Side-chain requirements for a minibinder against a DUF2200 domain-containing protein

The site on this DUF2200 domain-containing protein poses a problem of mixed chemistry. Its helices and loops place lysines and arginines close to aspartates, histidines and nonpolar side chains. A binder has to cover the nonpolar surface without stripping water from charged groups that it cannot pair.

The target sequence is: MNKATNHNERIRTMTFASVYPHYVAKIEKKGRTKAELHQVITWLTGYDEADILRHIRENSTFETFFAEATLNPNASLITGVICGYRVEEIEDPLTQQVRYLDKLVDELAKGRKMEKILRAS

The starting design, an 85-residue minibinder, is: SMAEKLKLALKVAKKVAEKHPDIVEVYPFPFGSDDDDELAAELVDKDGKPYYFFYDMETKEVIFNEEFKEYREEVRKYLKEELNQ

All structures and binding effects described here are predicted by computation, and none is measured in the laboratory. Each design applies one or two replacements to the working design, the best so far, and is compared with it.

1. L8I, in the binder's first helix, is predicted to strengthen binding. Neither leucine nor isoleucine makes a lasting contact with the target, so the interface does not explain the gain, although a change in the binder's internal packing is possible. L8I enters the working design.

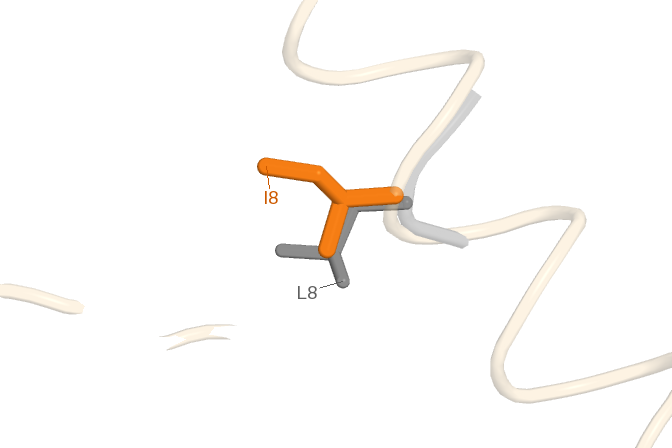
The L8I replacement, with the old side chain gray and the new one orange; target residues, blue in other close-ups, are too distant to appear. Only one of the repeated predictions is pictured each time, with dashes for its possible hydrogen bonds; the text counts only contacts that most of the models share.

2. E42W, in the second strand, gives a poorer predicted binder. Glutamate forms a salt bridge with target R10, whereas tryptophan lies against target R10 and M14, and binder Y52 loses its own contact with that methionine. The large ring apparently does not repay the loss of a charge pair and the disturbance of neighboring packing. The binder keeps E42.

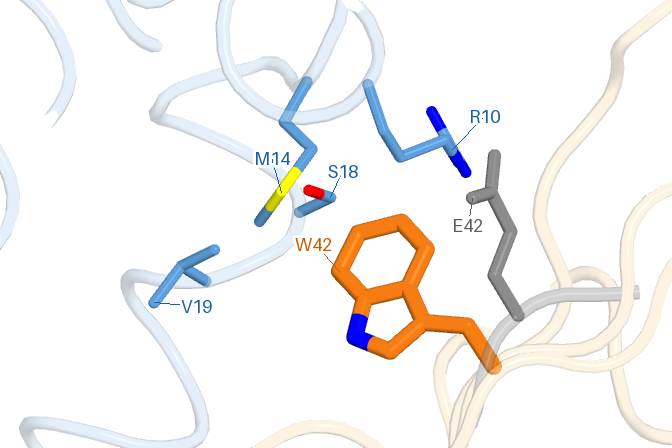
E42W beside target R10, M14, S18 and V19.

3. Together, M2K in the first helix and I63F in the fourth strand are predicted to weaken binding. Lysine gives up the methionine's packing against target C83 and G84, while phenylalanine meets target P21 just as isoleucine does. A charged side chain may suit that loop surface poorly, but the two effects cannot be separated. Neither replacement is retained.

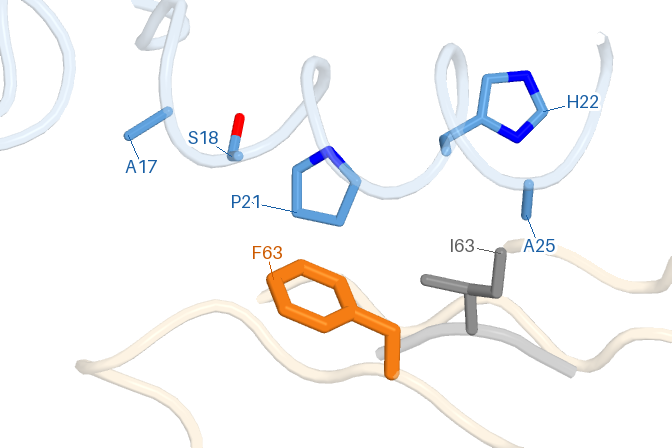
I63F near target P21, H22 and A25.

4. P28I, in the first strand, lowers predicted affinity and is discarded. Neither residue touches the target consistently, yet binder F29 loses its packing on target I11, and binder S33 its hydrogen bond to target K110. Proline restricts the backbone and may help position the loop that follows it.

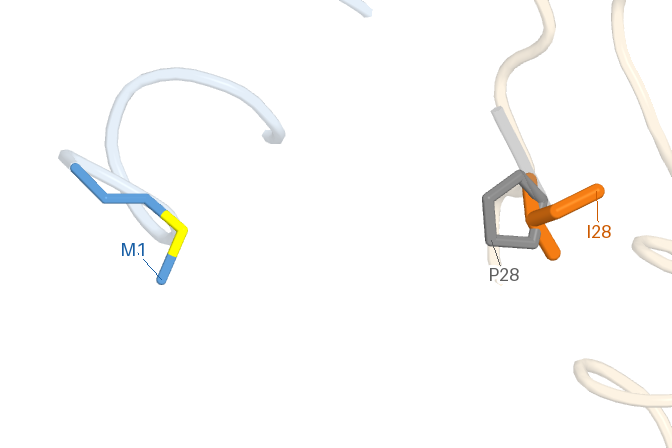
P28I with target M1.

5. With F54L, in the third strand, the design is a poorer predicted binder. Phenylalanine spans target M14, V19 and H22; leucine reaches only the histidine, and the binder shifts on the target. The broad aromatic ring probably seats the strand on this patch in a way that a smaller branched chain cannot. Binder F54 stays.

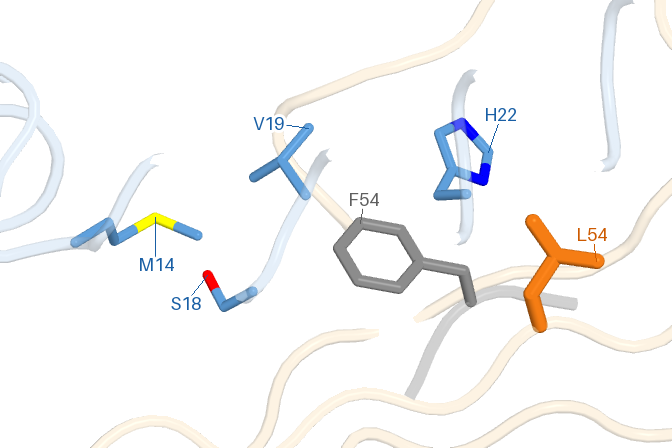
F54L facing target M14, S18, V19 and H22.

6. Combining F29L, in the loop after the first strand, with F54G is predicted to weaken binding greatly. In the working design, binder F29 covers target I11 and M14, and binder F54 covers target M14, V19 and H22. The variant cannot be placed reliably on the target, so its contacts are unknown. Glycine removes a side chain and can destabilize a strand, a plausible cause that this pair does not isolate. Both are rejected.

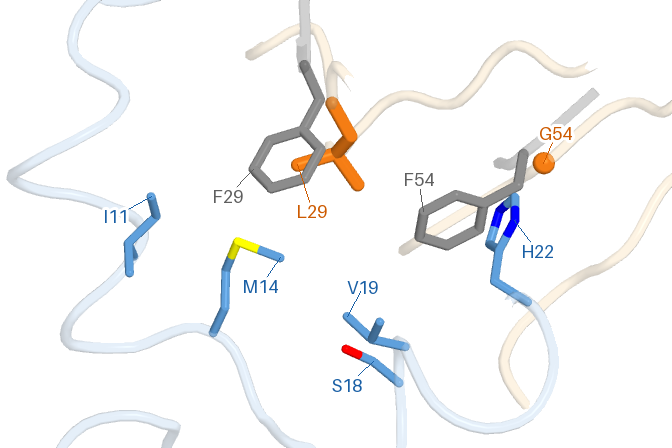
F54G and F29L with target I11, M14, V19 and H22.

7. E38Y in the second strand and P50K in the third produce a better predicted binder. Tyrosine gives up the glutamate's salt bridge to target K26 but still packs against that lysine, adding contact with target H22 and a hydrogen bond to target K29. Binder K50, where proline had no regular partner, hydrogen bonds to target T13 despite the nearby positive charge of target R10. Binder Y27 also gains a hydrogen bond to that arginine. Either replacement could account for the gain, and both are carried forward.

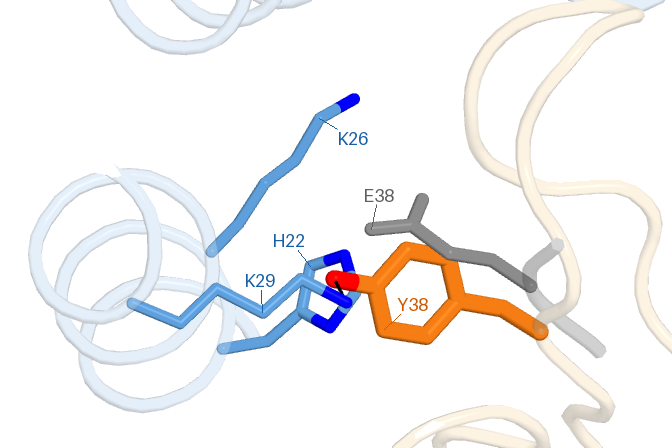
E38Y among target H22, K26 and K29.

8. Predicted binding weakens when the loop replacement D34E accompanies Y38G. Binder D34 only grazes target V81 and G84, and glutamate holds no lasting contact. Glycine forfeits all the tyrosine's interactions with target H22, K26 and K29, which seems the likelier cost, although it is not tested alone. The working design is unchanged.

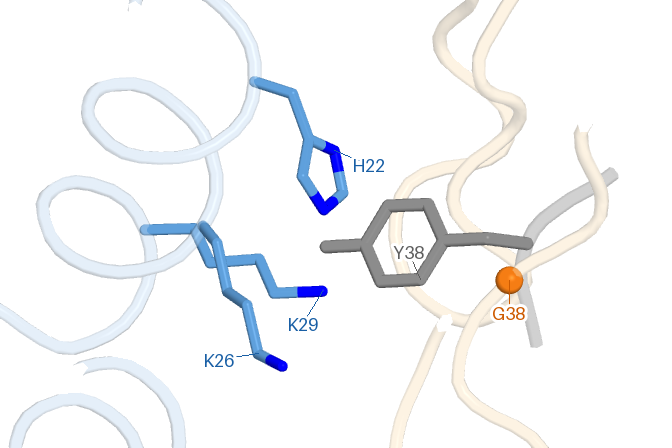
Y38G opposite target H22, K26 and K29.

9. Y52L in the third strand, paired with I63E, yields a poorer predicted binder. Leucine preserves the tyrosine's contacts with target M14 and S18, but glutamate abandons the isoleucine's packing on target P21 and merely brushes target H22 and A25. Binder F54 also loses target V19. Reduced nonpolar coverage may be responsible, and neither replacement is kept.

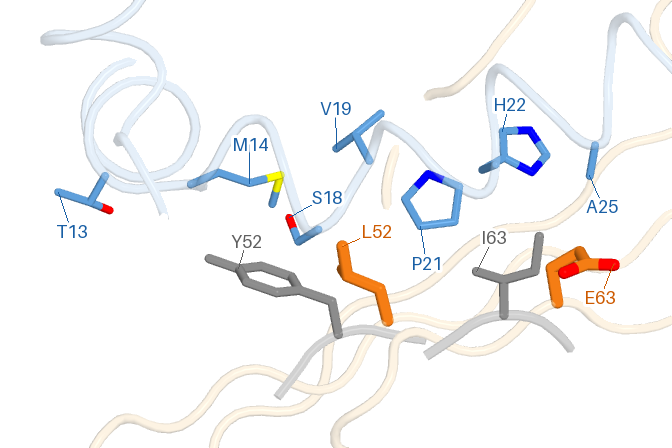
Y52L and I63E with target M14, S18, P21, H22 and A25.

10. F31Q, in the loop after the first strand, is predicted to strengthen binding. Phenylalanine packs against target V19, H22 and Y23, whereas glutamine keeps only the histidine and hydrogen bonds to it. Binder P30 gains packing on target C83 while losing its backbone hydrogen bond to target R99, and binder D36 gains a salt bridge to target K110. A slimmer, polar side chain may let the loop settle better on this partly polar surface. F31Q joins the working design.

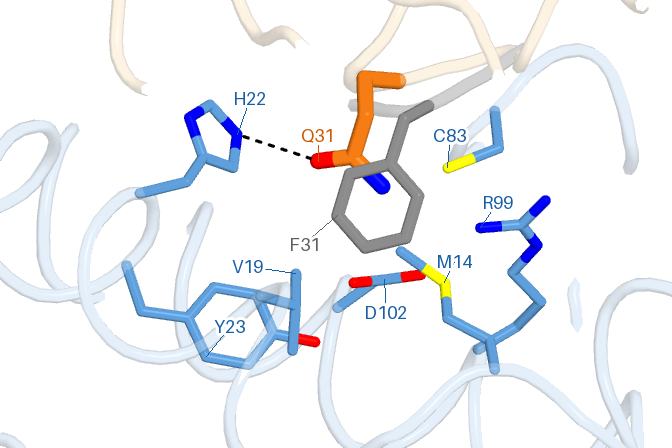
F31Q near target V19, H22, Y23, C83 and R99.

11. N65A, in the loop after the fourth strand, and F68Q, in the second helix, together reduce predicted affinity. Asparagine rests on target S18, while alanine only skims target A17 and S18. Binder position 68 has no persistent target contact with either side chain. The loss at the serine is a possible cause, and the pair is set aside.

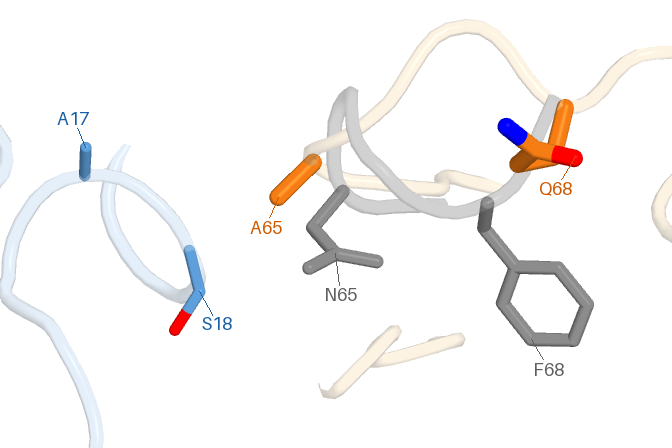
N65A and F68Q with target A17 and S18.

12. N65A alone gives a much poorer predicted binder. The contact with target S18 disappears, and, as in the previous design, binder F29 loses target I11 and binder D36 its salt bridge to target K110. This isolates the value of the asparagine, which may shape its loop as well as touch the target. The contacts do not clearly explain why the penalty is milder alongside F68Q. Binder N65 is retained.

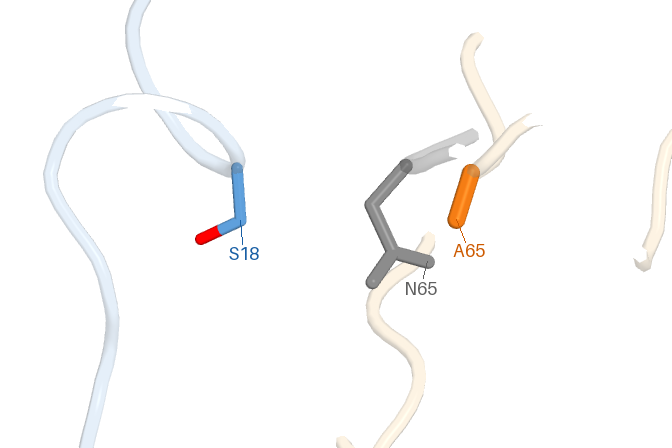
N65A beside target S18.

13. The loop replacements P30D and E58D are predicted to weaken binding sharply. Binder D30 keeps the proline's contact with target C83 and gains a salt bridge to target R99, but loses target H7. Either acid at binder position 58 pairs with target K29. Losing the proline's shape and rigidity is therefore the more plausible cause, though unproven, and an added salt bridge is evidently no guarantee of improvement. Both are dropped.

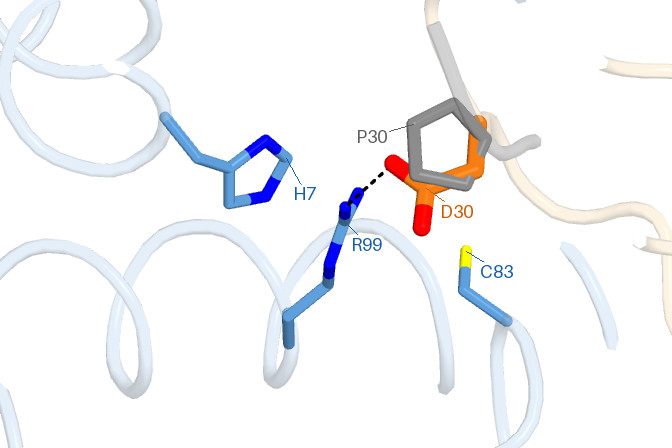
P30D with target H7, C83 and R99.

14. M57Q, in the loop after the third strand, leaves predicted binding essentially unchanged. Neither side chain engages the target consistently, and new packing of binder T59 against target K29 brings no evident benefit. The working design keeps methionine.

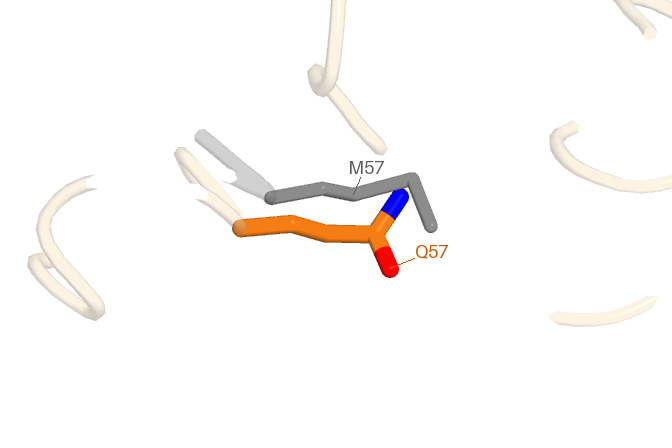
M57Q, with no target residue near enough to be drawn.

15. Y52M makes the design a poorer predicted binder. Methionine contacts target M14 and S18, as tyrosine does, so its partners alone do not explain the result. With the leucine of design 9, this suggests that a flat, rigid ring fits here better than an aliphatic chain. Binder Y52 remains.

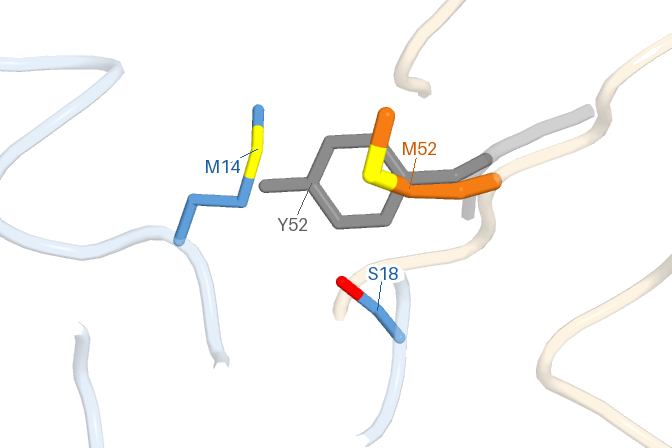
Y52M against target M14 and S18.

16. P30V with T59Q, both in loops, is predicted to weaken binding. Valine loses the proline's packing on target H7 and scarcely reaches target C83, whereas glutamine meets target K29 more fully than threonine does. Binder E42 also loses its salt bridge to target R10. The result again points toward a need for proline, though again with a second replacement present. Neither is adopted.

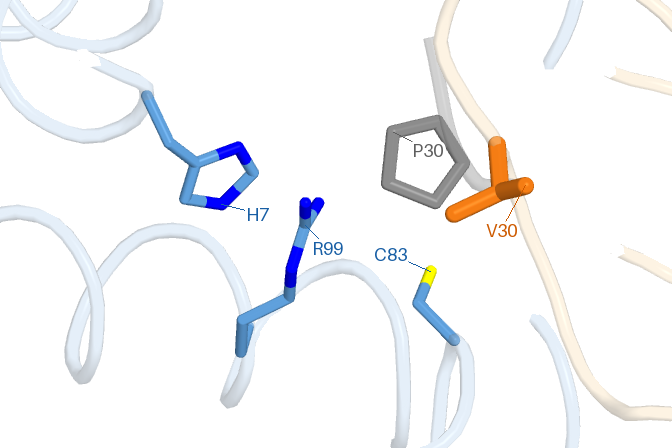
P30V near target H7, C83 and R99.

17. A large fall in predicted affinity follows F29I combined with D56E, in the third strand. Isoleucine keeps target M14 but loses target I11. Glutamate preserves the salt bridge to target K29 and adds packing there, while binder Y38 loses its hydrogen bond to the same lysine. The longer acid may disturb that arrangement, or isoleucine's branching near the backbone may strain its loop. The pair is rejected.

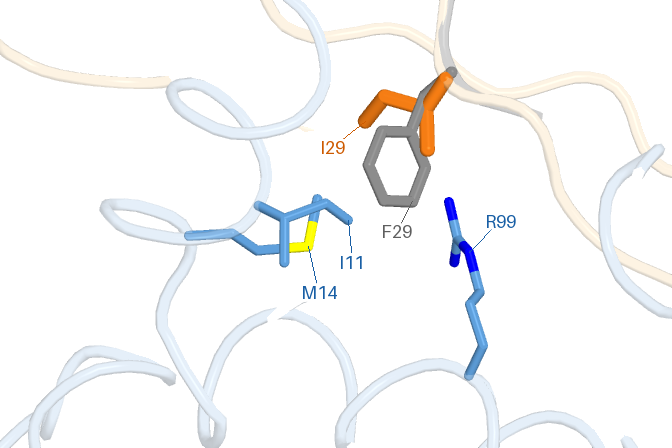
F29I with target I11, M14 and R99.

18. Q31Y results in a poorer predicted binder. Tyrosine packs against target H22, C83 and D102, exchanging the glutamine's hydrogen bond to the histidine for one to the aspartate. Meanwhile binder F29 loses target I11, and binder D36 its salt bridge to target K110. Both aromatic residues tried here touch more of the target than glutamine yet fare worse, perhaps because their bulk displaces the loop. Glutamine stays.

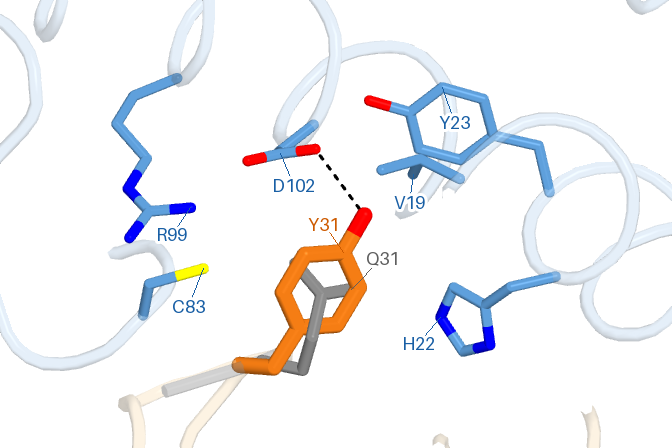
Q31Y among target H22, C83 and D102.

19. F29L with D37G, in the same loop, is predicted to strengthen binding. Leucine loses the phenylalanine's packing on target I11 and only brushes target M14, and neither residue at binder position 37 holds a target contact. Binder T59 gains packing on target K29, but binder D36 loses its salt bridges to target K26 and K110. These contacts do not explain the gain, although glycine may relieve loop strain. The tolerance of F29L here suggests that F54G is the main liability in design 6. Both replacements are kept.

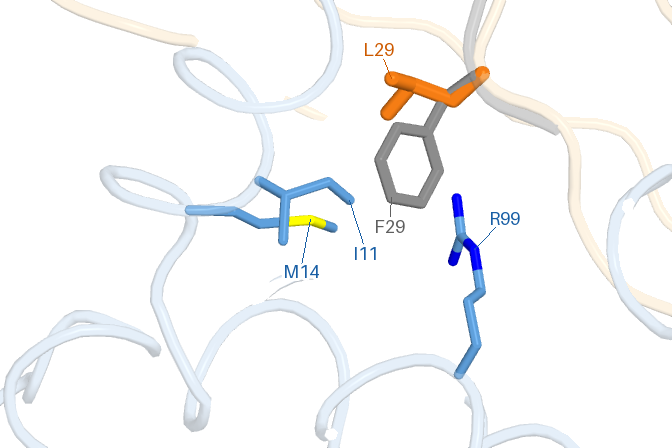
F29L beside target I11, M14 and R99.

Design 19 is the best overall. It carries L8I, F29L, F31Q, D37G, E38Y and P50K, has a confidently modelled interface, and is a far better predicted binder than the starting design.

Its sequence is: SMAEKLKIALKVAKKVAEKHPDIVEVYPLPQGSDDDGYLAAELVDKDGKKYYFFYDMETKEVIFNEEFKEYREEVRKYLKEELNQ

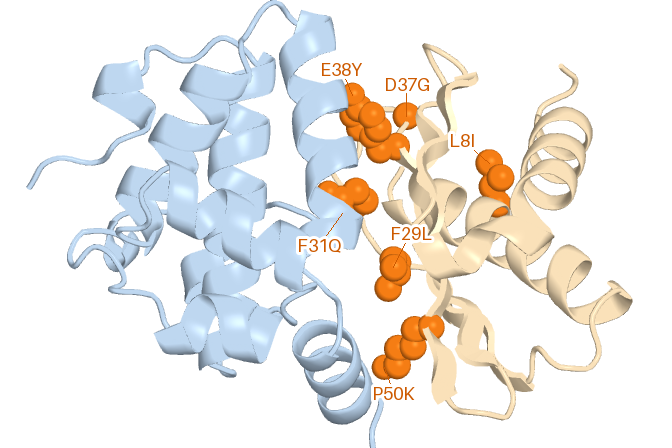
The whole final complex, with the target pale blue, the binder pale orange and the side chains that differ from the start as orange spheres.

Against this target, the predictions favor a binder whose strands present aromatic side chains. Binder F54 covers target M14, V19 and H22, binder Y52 lies on target M14 and S18, and binder Y38 packs against target H22 and K26 while hydrogen bonding to target K29. Around these rings, the favored design keeps nonpolar binder M2 and I63 against target C83 and P21, respectively. Its polar contacts include binder N65 on target S18, binder K50 bonded to target T13, and the binder acids D56 and E58 paired with target K29. Single replacements support binder F54, Y52 and N65 directly, and favor glutamate over tryptophan at position 42; the other preferences rest on paired changes.

In and just before the binder's long loop, the predictions seem to reward shape more than added contact. They favor proline at position 28 and probably at 30, with binder G32 and S33 hydrogen bonding to target C83 and K110, respectively. Glutamine is preferred to an aromatic ring at binder position 31, although it holds no steady contact in the final model, and leucine is acceptable at 29 alongside glycine at 37. The changes to avoid, on these predictions, are shrinking the strand aromatics, trimming binder N65 to alanine, and adding bulk or charge at the expense of existing packing.